# Designing a nanobody against a DUF736 protein

The target is a DUF736 domain-containing protein from Alphaproteobacteria.

Target sequence: MNIGTIQSNAQGHLSGSLATVMVAMTFALREVESRNEKAPRFEILTRNTGGAFVQIGALWEKASLESGECYLQGRIDDPSLTRPLPITAFKQNDGSYNVVWSRPRARQRVDAFAPAGQA

Starting nanobody, numbered sequentially along the chain: EVQLVESGGGVVQPGGSLRLSCAASGFTIRVAVLYWYRQAAGIERELIASILGSEFIWYVDSVKGRFTISRDNSENTMYLQMNSLRAEDTGLYYCAAERTSRSGLEPEFYWGQGTLVTVSS

The predicted pose of the binder on its target:
């Protein structure tokens, strides 16, 4: 499901927003300039109530195996969240990104606590 | 080597103006979060303004409308324009920067040495 957007300003800085039932926020992307191949492409920053920036996540650049198109993947996490929020950002025709979330597919569990007739 | 060097402090009368500069070397400010702090005698160092990119700017309430943070990426320098100065603005002003480390995995935080601003008649 689409939960936000990322867009570029005239100076090329990337920023965006997320909107879920529990989260309404804006964020900035800080470019990571590193030769470490494990480093993310961007860090996700938001400003706390005291005016300081806090890192709430990171995005890695990926390429689709099928199309070769680049996209961004990562997650948002913070002590105020119950669990990390995984996100994927797909580039749109206008150069913006759609930020999407999908419920993680649970592997099939065959434990004794599952009620009869549930998948 | 990373350095931040503040300049532009001095003595000014109430109601006056000063422009502080923070010149960075050893890194580009384009990808950094930049801050101005001040410290008056007997008080904890206070964050008064922050900037990331061109759109994410914040001021503490006591300076809003009087101070303007800005940056010039081509000069690798951050500024603080201080107008309508008051006696309570007297203190040591520091710039600071936060950037991702060379490993790309953790942030590094850097401080300038400070520049003194005295507002007195």
């Amino acid at each position: 499901m689409n939960i936000g957007t990322i867009q570029s300003n005239a100076q090329g800085h990337l920023s965006g927003s997320l909107a879920t039932v529990m989260v309404a926020m804006t964020f900035a992307l800080r470019e990571v300039e590193s030769r470490n191949e494990k480093a993310p492409r961007f860090e996700i920053l938001t400003r706390n109530t005291g005016g300081a920036f806090v890192q709430i996540g990171a995005l890695w650049e990926k390429a689709s195996l099928e199309s070769g198109e680049c996209y961004l993947q990562g997650r948002i996490d913070d002590p105020s969240l119950t669990r990390p929020l995984p996100i994927t950002a797909f580039k749109q025709n206008d150069g913006s990104y759609n930020v999407v979330w999908s419920r993680p597919r649970a592997r099939q569990r065959v434990d004794a606590f599952a009620p009869a007739g549930q998948a | 080597e990373v350095q931040l060097v503040e300049s532009g402090g001095g003595v000014v009368q109430p109601g006056g103006s000063l422009r502080l500069s923070c010149a960075a070397s050893g890194f580009t400010i384009r990808v950094a979060v930049l801050y101005w702090y001040r410290q008056a005698a007997g008080i904890e160092r206070e964050l008064i303004a922050s900037i990331l990119g061109s759109e994410f700017i914040w001021y503490v309430d006591s300076v809003k409308g009087r101070f303007t943070i800005s940056r010039d990426n081509s000069e690798n320098t951050m500024y603080l324009q201080m107008n309508s100065l008051r006696a309570e603005d007297t203190g040591l002003y520091y710039c600071a920067a936060e950037r991702t480390s060379r490993s790309g995995l953790e942030p590094e935080f850097y401080w300038g040495q400070g520049t003194l601003v005295t507002v007195s008649s």

All structures and outcomes here are computed predictions, and no binding has been measured.

## CDR2 and its neighbors on the target's strands

The first design is S50R+G53R+R102K. In the binder's CDR2, Ser50 hydrogen-bonds to the target's Gly51 backbone and rests against its Phe53, while Gly53 grazes target His13. In CDR3, the Arg102 backbone bonds to target Ser34. With the starting nanobody as parent, these substitutions sharply lower predicted affinity. No reliable complex emerges, possibly because arginine is too long for position 50.

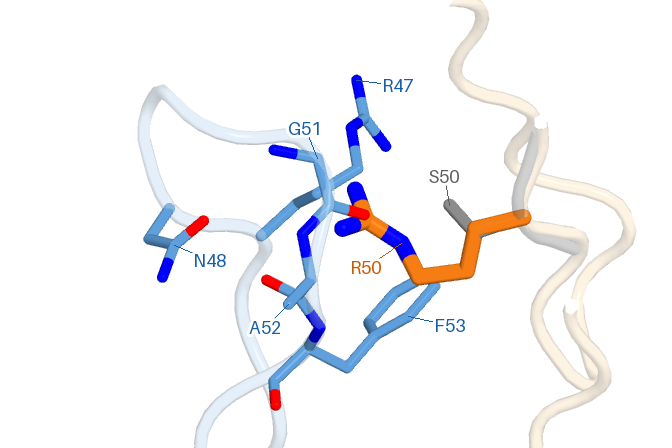
S50R laid onto the parent's pose near target Gly51, Ala52 and Phe53, with the old side chain gray, the new one orange and target residues blue. Only one of the repeated predictions is pictured each time, with dashes for its possible hydrogen bonds; the description keeps to bonds found in a majority of the models.

F56W enlarges a CDR2 ring that lies against target Ser15, Phe27, Ala28 and Phe53. The prediction is a probable improvement, and this design becomes the parent. Trp56 hydrogen-bonds to target Ser15 and extends its packing to Thr26 and Arg47, although binder Leu52 leaves target Ala28. The indole likely helps by combining a broader surface with a hydrogen-bond donor.

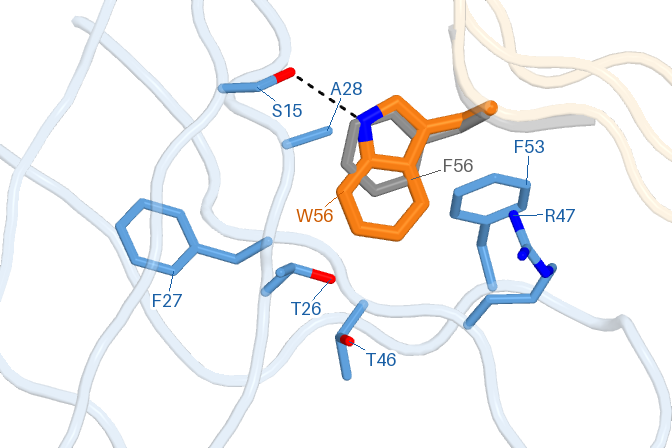
F56W among target Ser15, Thr26, Phe27, Ala28, Arg47 and Phe53.

V33K+R102V+L105S replaces CDR1's Val33, which sits on target Phe53, along with Arg102, backbone-bonded to target Ser34, and Leu105, which skims target Asn36, Lys38 and Ala39. The binder is predicted to underperform the parent badly, and its placement is uncertain. Putting a charge into a hydrophobic contact at position 33 is one plausible cause.

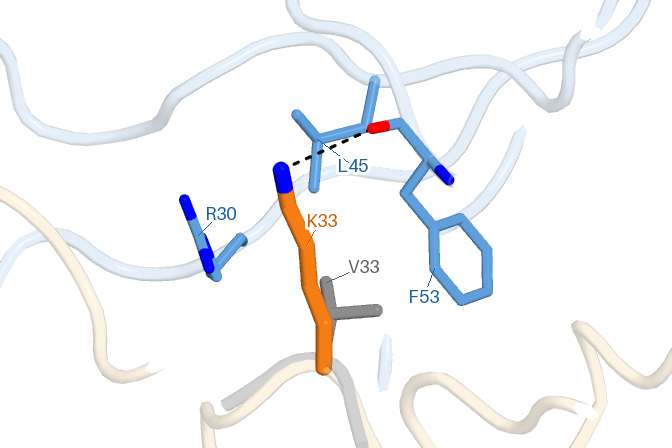
V33K near target Arg30, Leu45 and Phe53.

S50E+E98R+G104L changes Ser50, beside target Gly51 and Phe53, and two CDR3 residues. Glu98 bonds through its backbone to target Arg30, and Gly104 brushes the target loop around Ser34. The expected affinity trails the parent's by far, with no dependable binding geometry. Either new charge could be poorly accommodated.

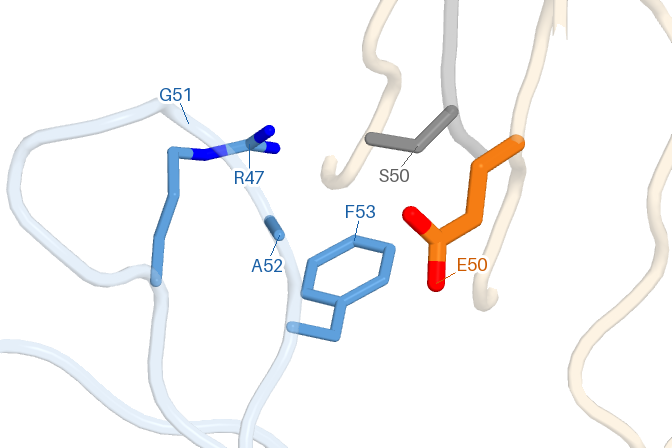
S50E beside target Arg47, Gly51, Ala52 and Phe53.

W58H+S103T alters CDR2's Trp58, which covers target Arg47, Gly50 and Gly51, and CDR3's Ser103, backbone-bonded to target Ser34 and Asn36. Relative to the parent, the pair greatly lowers modelled affinity. Thr103 keeps those bonds. His58 bonds to target Arg47 but loses Gly50, and binder Trp56 loses its bond to target Ser15. The smaller ring may cover this patch too poorly.

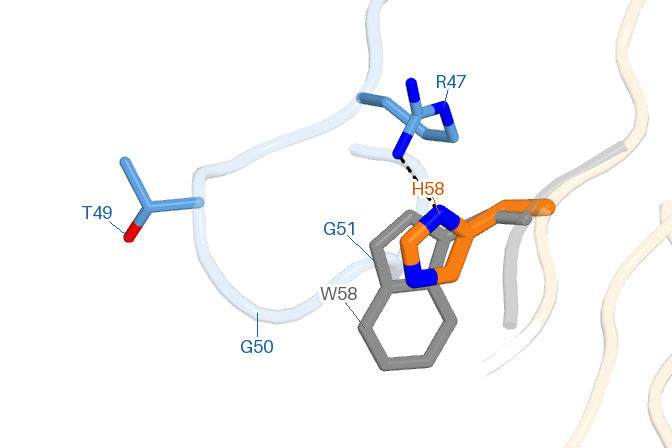
W58H with target Arg47, Thr49, Gly50 and Gly51.

Y35F removes the hydroxyl from CDR1's Tyr35, which contacts target Ala52 and Phe53 and hydrogen-bonds to the latter's backbone. The computed result is a probable impairment, and a large one. Phe35 holds no stable contact, framework Leu47 leaves target Gly51 and Ala52, and binder Ser50 loses its hydrogen bond. The hydroxyl apparently anchors its neighbors as well as its own ring.

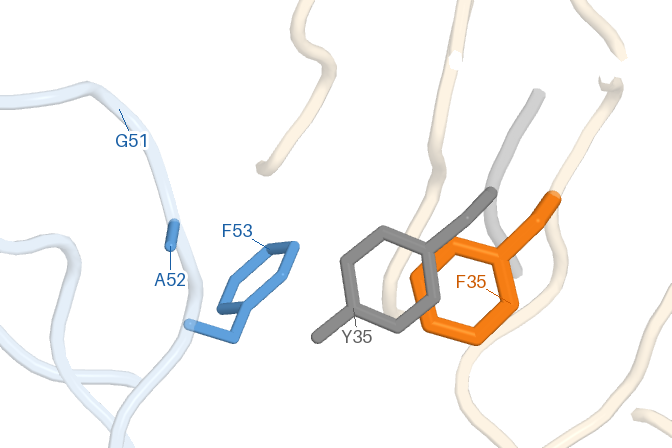
Y35F beside target Gly51, Ala52 and Phe53.

V33A+W56F+W58Y shrinks Val33 on target Phe53, Trp56 on the target patch around Ser15 and Ala28, and Trp58 over target Arg47, Gly50 and Gly51. In the prediction, the binder falls far short of the parent. All three positions still pack, but the bonds from position 56 to target Ser15 and from binder Ser54 to target Gln11 disappear. Undoing F56W probably explains part of the loss.

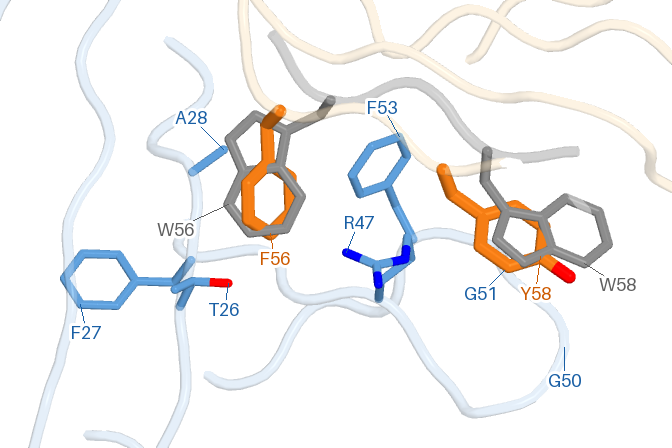
W56F+W58Y near target Phe27, Ala28, Arg47, Gly50 and Phe53.

## CDR1 and the base of CDR3

T28M+R99G changes two lightly engaged residues: CDR1's Thr28, near target Glu33, and CDR3's Arg99, near target Arg30 and Glu33. Predicted affinity lags far behind the parent's. Met28 finds no lasting partner, and Gly99 still grazes target Arg30. Binder Thr100 loses target Glu43, and binder Arg102 loses its bond to target Ser34, suggesting that glycine loosens CDR3.

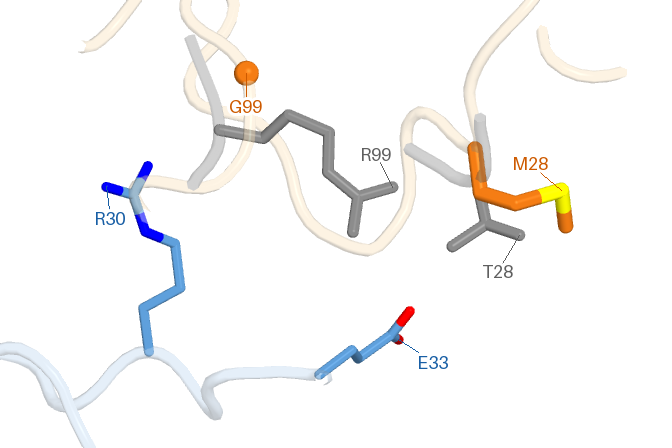
T28M+R99G near target Arg30 and Glu33.

V31I+Y35W+E98K replaces Val31, which leans on target Glu33, Tyr35, bonded to target Phe53, and Glu98, bonded to target Arg30. Against the parent, the combination steeply lowers expected affinity, and the binder cannot be placed reliably. Losing the tyrosine hydroxyl and bringing lysine near an arginine are both plausible causes.

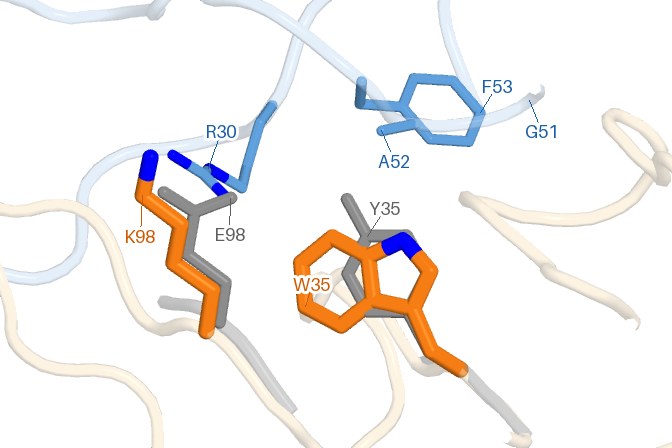
Y35W+E98K laid onto the parent's pose near target Arg30, Gly51, Ala52 and Phe53.

R99Y puts a ring where Arg99 skims target Arg30 and Glu33. The prediction is a probable wash, so the parent stays. Tyr99 only brushes target Arg30, while CDR3 trades contacts: binder Gly104, for example, replaces Ser103 in bonding to target Ser34. The gains and losses seem to cancel.

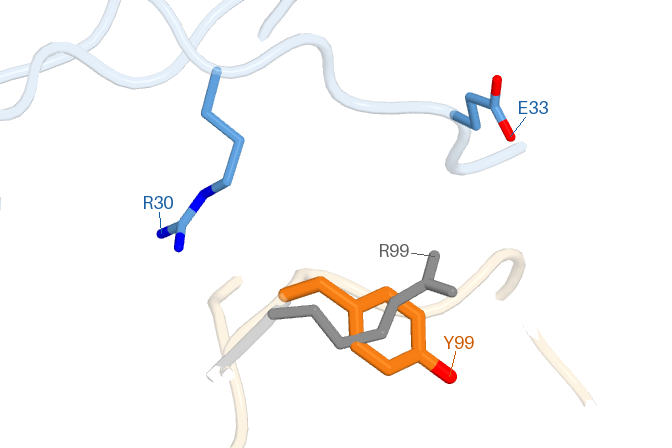
R99Y beside target Arg30 and Glu33.

R99D reverses the charge of the same peripheral arginine. The binder is predicted to perform like the parent, which is retained. Asp99 lies near the like-charged target Glu33, but binder Thr100 gains a bond to the target's Glu31 backbone, perhaps offsetting the repulsion. Position 99 does not appear to need a positive charge.

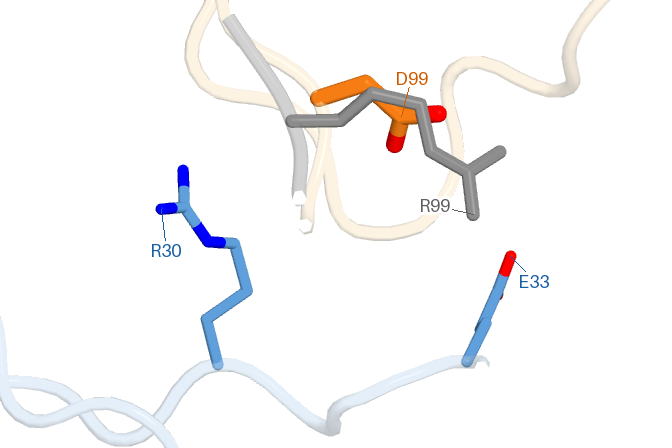
R99D beside target Arg30 and Glu33.

E98R reverses the neighboring charge, where the Glu98 backbone bonds to target Arg30. Its computed affinity trails the parent's by a wide margin, and no convincing complex forms. Repulsion from target Arg30 is the likely reason, and it may also have contributed in the earlier designs containing E98R or E98K.

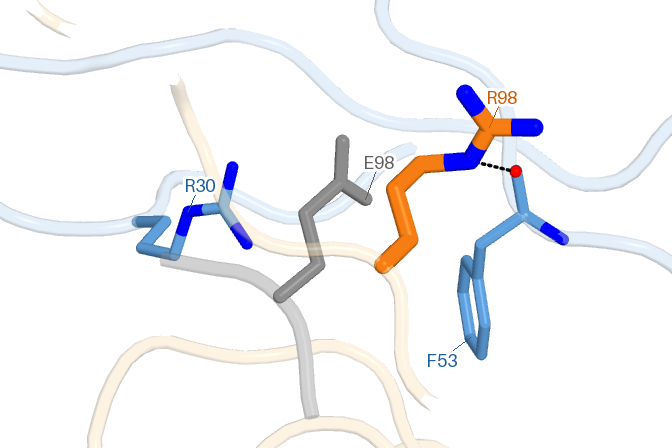
E98R near target Arg30 and Phe53.

## CDR2 and the tip of CDR3

S54L+E98Y+L105Y replaces Ser54, hydrogen-bonded to target Asn9 and Gln11, Glu98, beside target Arg30, and Leu105, loosely touching the target loop around Lys38. Compared with the parent, it strongly lowers predicted affinity. The binding mode is unresolved, though losing either the serine hydroxyl or the glutamate charge could be responsible.

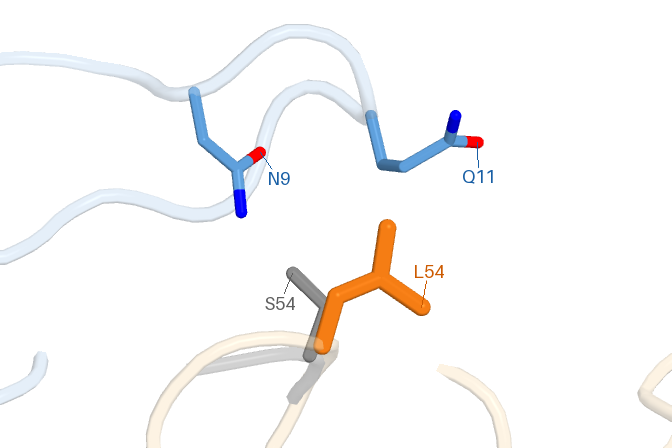
S54L beside target Asn9 and Gln11.

L52Y+S103D changes CDR2's Leu52, which rests on target Leu45 and Phe53, and Ser103, backbone-bonded to target Ser34 and Asn36. The modelled result is a probable improvement, and both substitutions pass into the new parent. Tyr52 spans target Ala28, Leu29, Arg30 and Phe53 and bonds to the Leu29 backbone. Asp103 bonds to target Ser34 and the backbones of Glu33 and Arg35. Binder Thr100 settles onto target Arg30 and Glu31, although the binder's own Arg30 loses its salt bridge to target Glu33. Broader packing and a better-secured loop may both contribute.

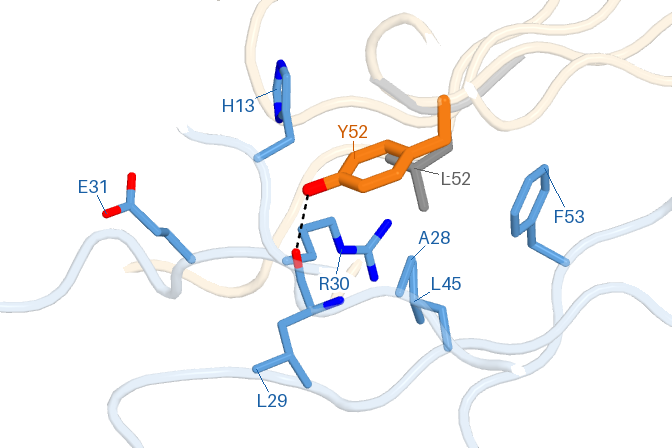
L52Y among target Ala28, Leu29, Arg30, Leu45 and Phe53.

L105F changes a CDR3 leucine that now has no persistent target contact. The binder is expected to perform like the parent, and the substitution is not kept. Phe105 also finds no partner, which probably explains the indifference, though binder Thr100 stops packing against target Glu31.

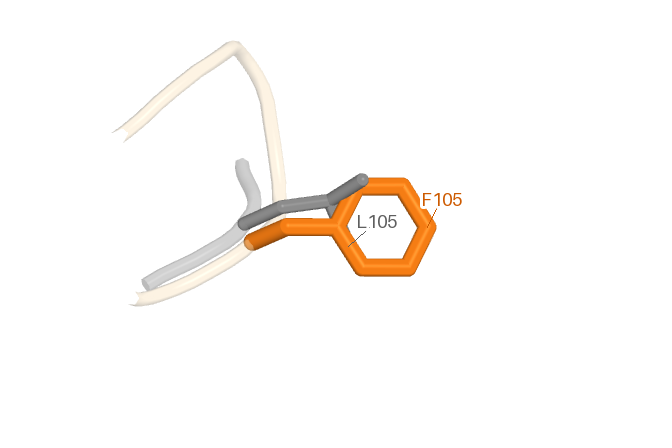
L105F, with no target residue close enough to be drawn.

G53Y+W56Y replaces Gly53, which grazes target His13, and Trp56, which bonds to target Ser15 and covers the strands around it. Predicted affinity falls far below the parent's. Tyr53 lies against target His13, and Tyr56 keeps the Ser15 bond but loses target Thr26, Phe27 and Arg47. Binder Ser54 also loses its bond to target Asn9. Tryptophan's breadth may matter beyond its hydrogen bond, though bulk at position 53 could also be costly.

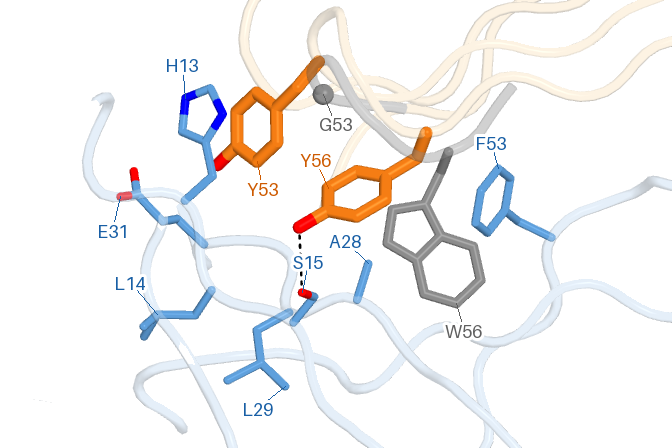
G53Y+W56Y near target His13, Ser15, Ala28 and Phe53.

## Around the target's Glu33 loop

T100R+R102K+D103L alters CDR3. Thr100 contacts target Arg30, Glu31, Glu33 and Glu43, Arg102 leans on target Glu33, and Asp103 bonds along target Glu33 to Arg35. With the parent as baseline, the design lowers modelled affinity. Arg100 forms a salt bridge with target Glu43, but Lys102 and Leu103 disengage and binder Ser101 loses contacts. The salt bridge seems not to repay the lost hydrogen bonds.

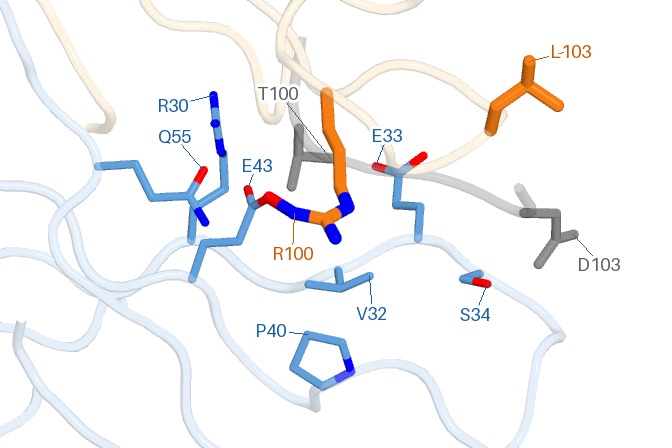
T100R+D103L near target Arg30, Glu33, Ser34 and Glu43.

R30S+S101R+D103G replaces binder Arg30, salt-bridged to target Glu31, Ser101, which touches target Val32 and bonds to Glu33 and Glu43, and Asp103, bonded around target Ser34. The prediction is a probable impairment of large size. None of the new residues holds on to the target, and binder Glu98 loses its salt bridge to target Arg30. The short polar side chains likely help keep CDR3 seated.

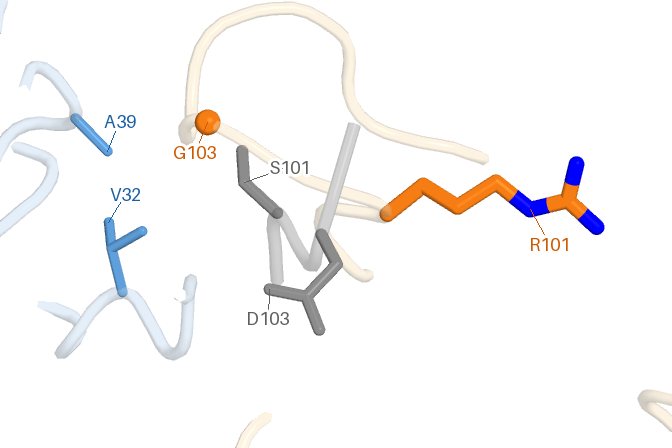
S101R+D103G, with the parent laid onto the new pose, near target Val32 and Ala39.

R30Y+V31N+Y52F replaces binder Arg30, paired with target Glu31, Val31, resting on target Glu33, and Tyr52, which packs around target Leu29 and bonds to its backbone. The binder is predicted to outperform the parent, and all three substitutions are kept. Tyr30 bonds to the target's Gln11 backbone, lies against target His13 and bonds to it through its own backbone. Asn31 bonds to target Glu33 and the Glu31 backbone. Phe52 keeps the packing without the hydroxyl bond. The new CDR1 contacts plausibly drive the gain, but no design isolates them.

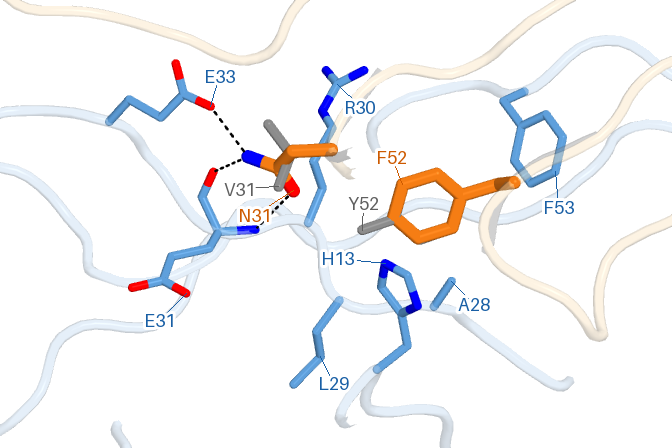
V31N+Y52F near target Ala28, Leu29, Arg30, Glu31, Glu33 and Phe53.

## The whole interface

The best design overall carries R30Y+V31N+L52F+F56W+S103D and is predicted to bind far better than the starting nanobody.

Final sequence: EVQLVESGGGVVQPGGSLRLSCAASGFTIYNAVLYWYRQAAGIERELIASIFGSEWIWYVDSVKGRFTISRDNSENTMYLQMNSLRAEDTGLYYCAAERTSRDGLEPEFYWGQGTLVTVSS

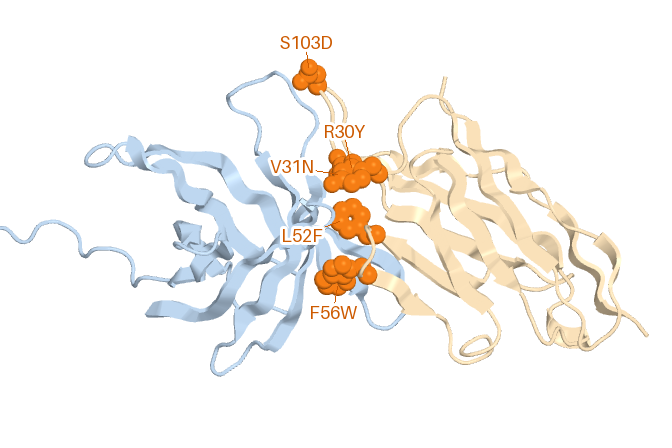
The final complex, with the target pale blue, the binder pale orange and side chains that differ from the start as orange spheres.

The predictions favor a binder that covers the target's strands around Ala28, Arg47 and Phe53 with aromatic side chains: a ring at position 52, tryptophans at 56 and 58, and Tyr35 with its hydroxyl intact. The binder's hydrophobic Val33 and Leu47 and small, polar Ser50 and Ser54 border this core.

Along target Arg30 to Arg35, they favor acidic residues at binder positions 98 and 103 and short hydrogen-bonding residues at 31, 100 and 101, while binder Tyr30 reaches target His13. Many of these preferences rest on combined substitutions, so the clearest evidence concerns binder Tyr35, Trp56 and Glu98.

Binder position 99 tolerates tyrosine or aspartate, and 105 tolerates phenylalanine. The predictions disfavor a positive charge at 98 and loss of the hydroxyl at 35. Less certainly, they disfavor charges at 33 or 50, smaller rings at 58, glycine at 99, and trading CDR3's hydrogen-bond network for long or nonpolar side chains.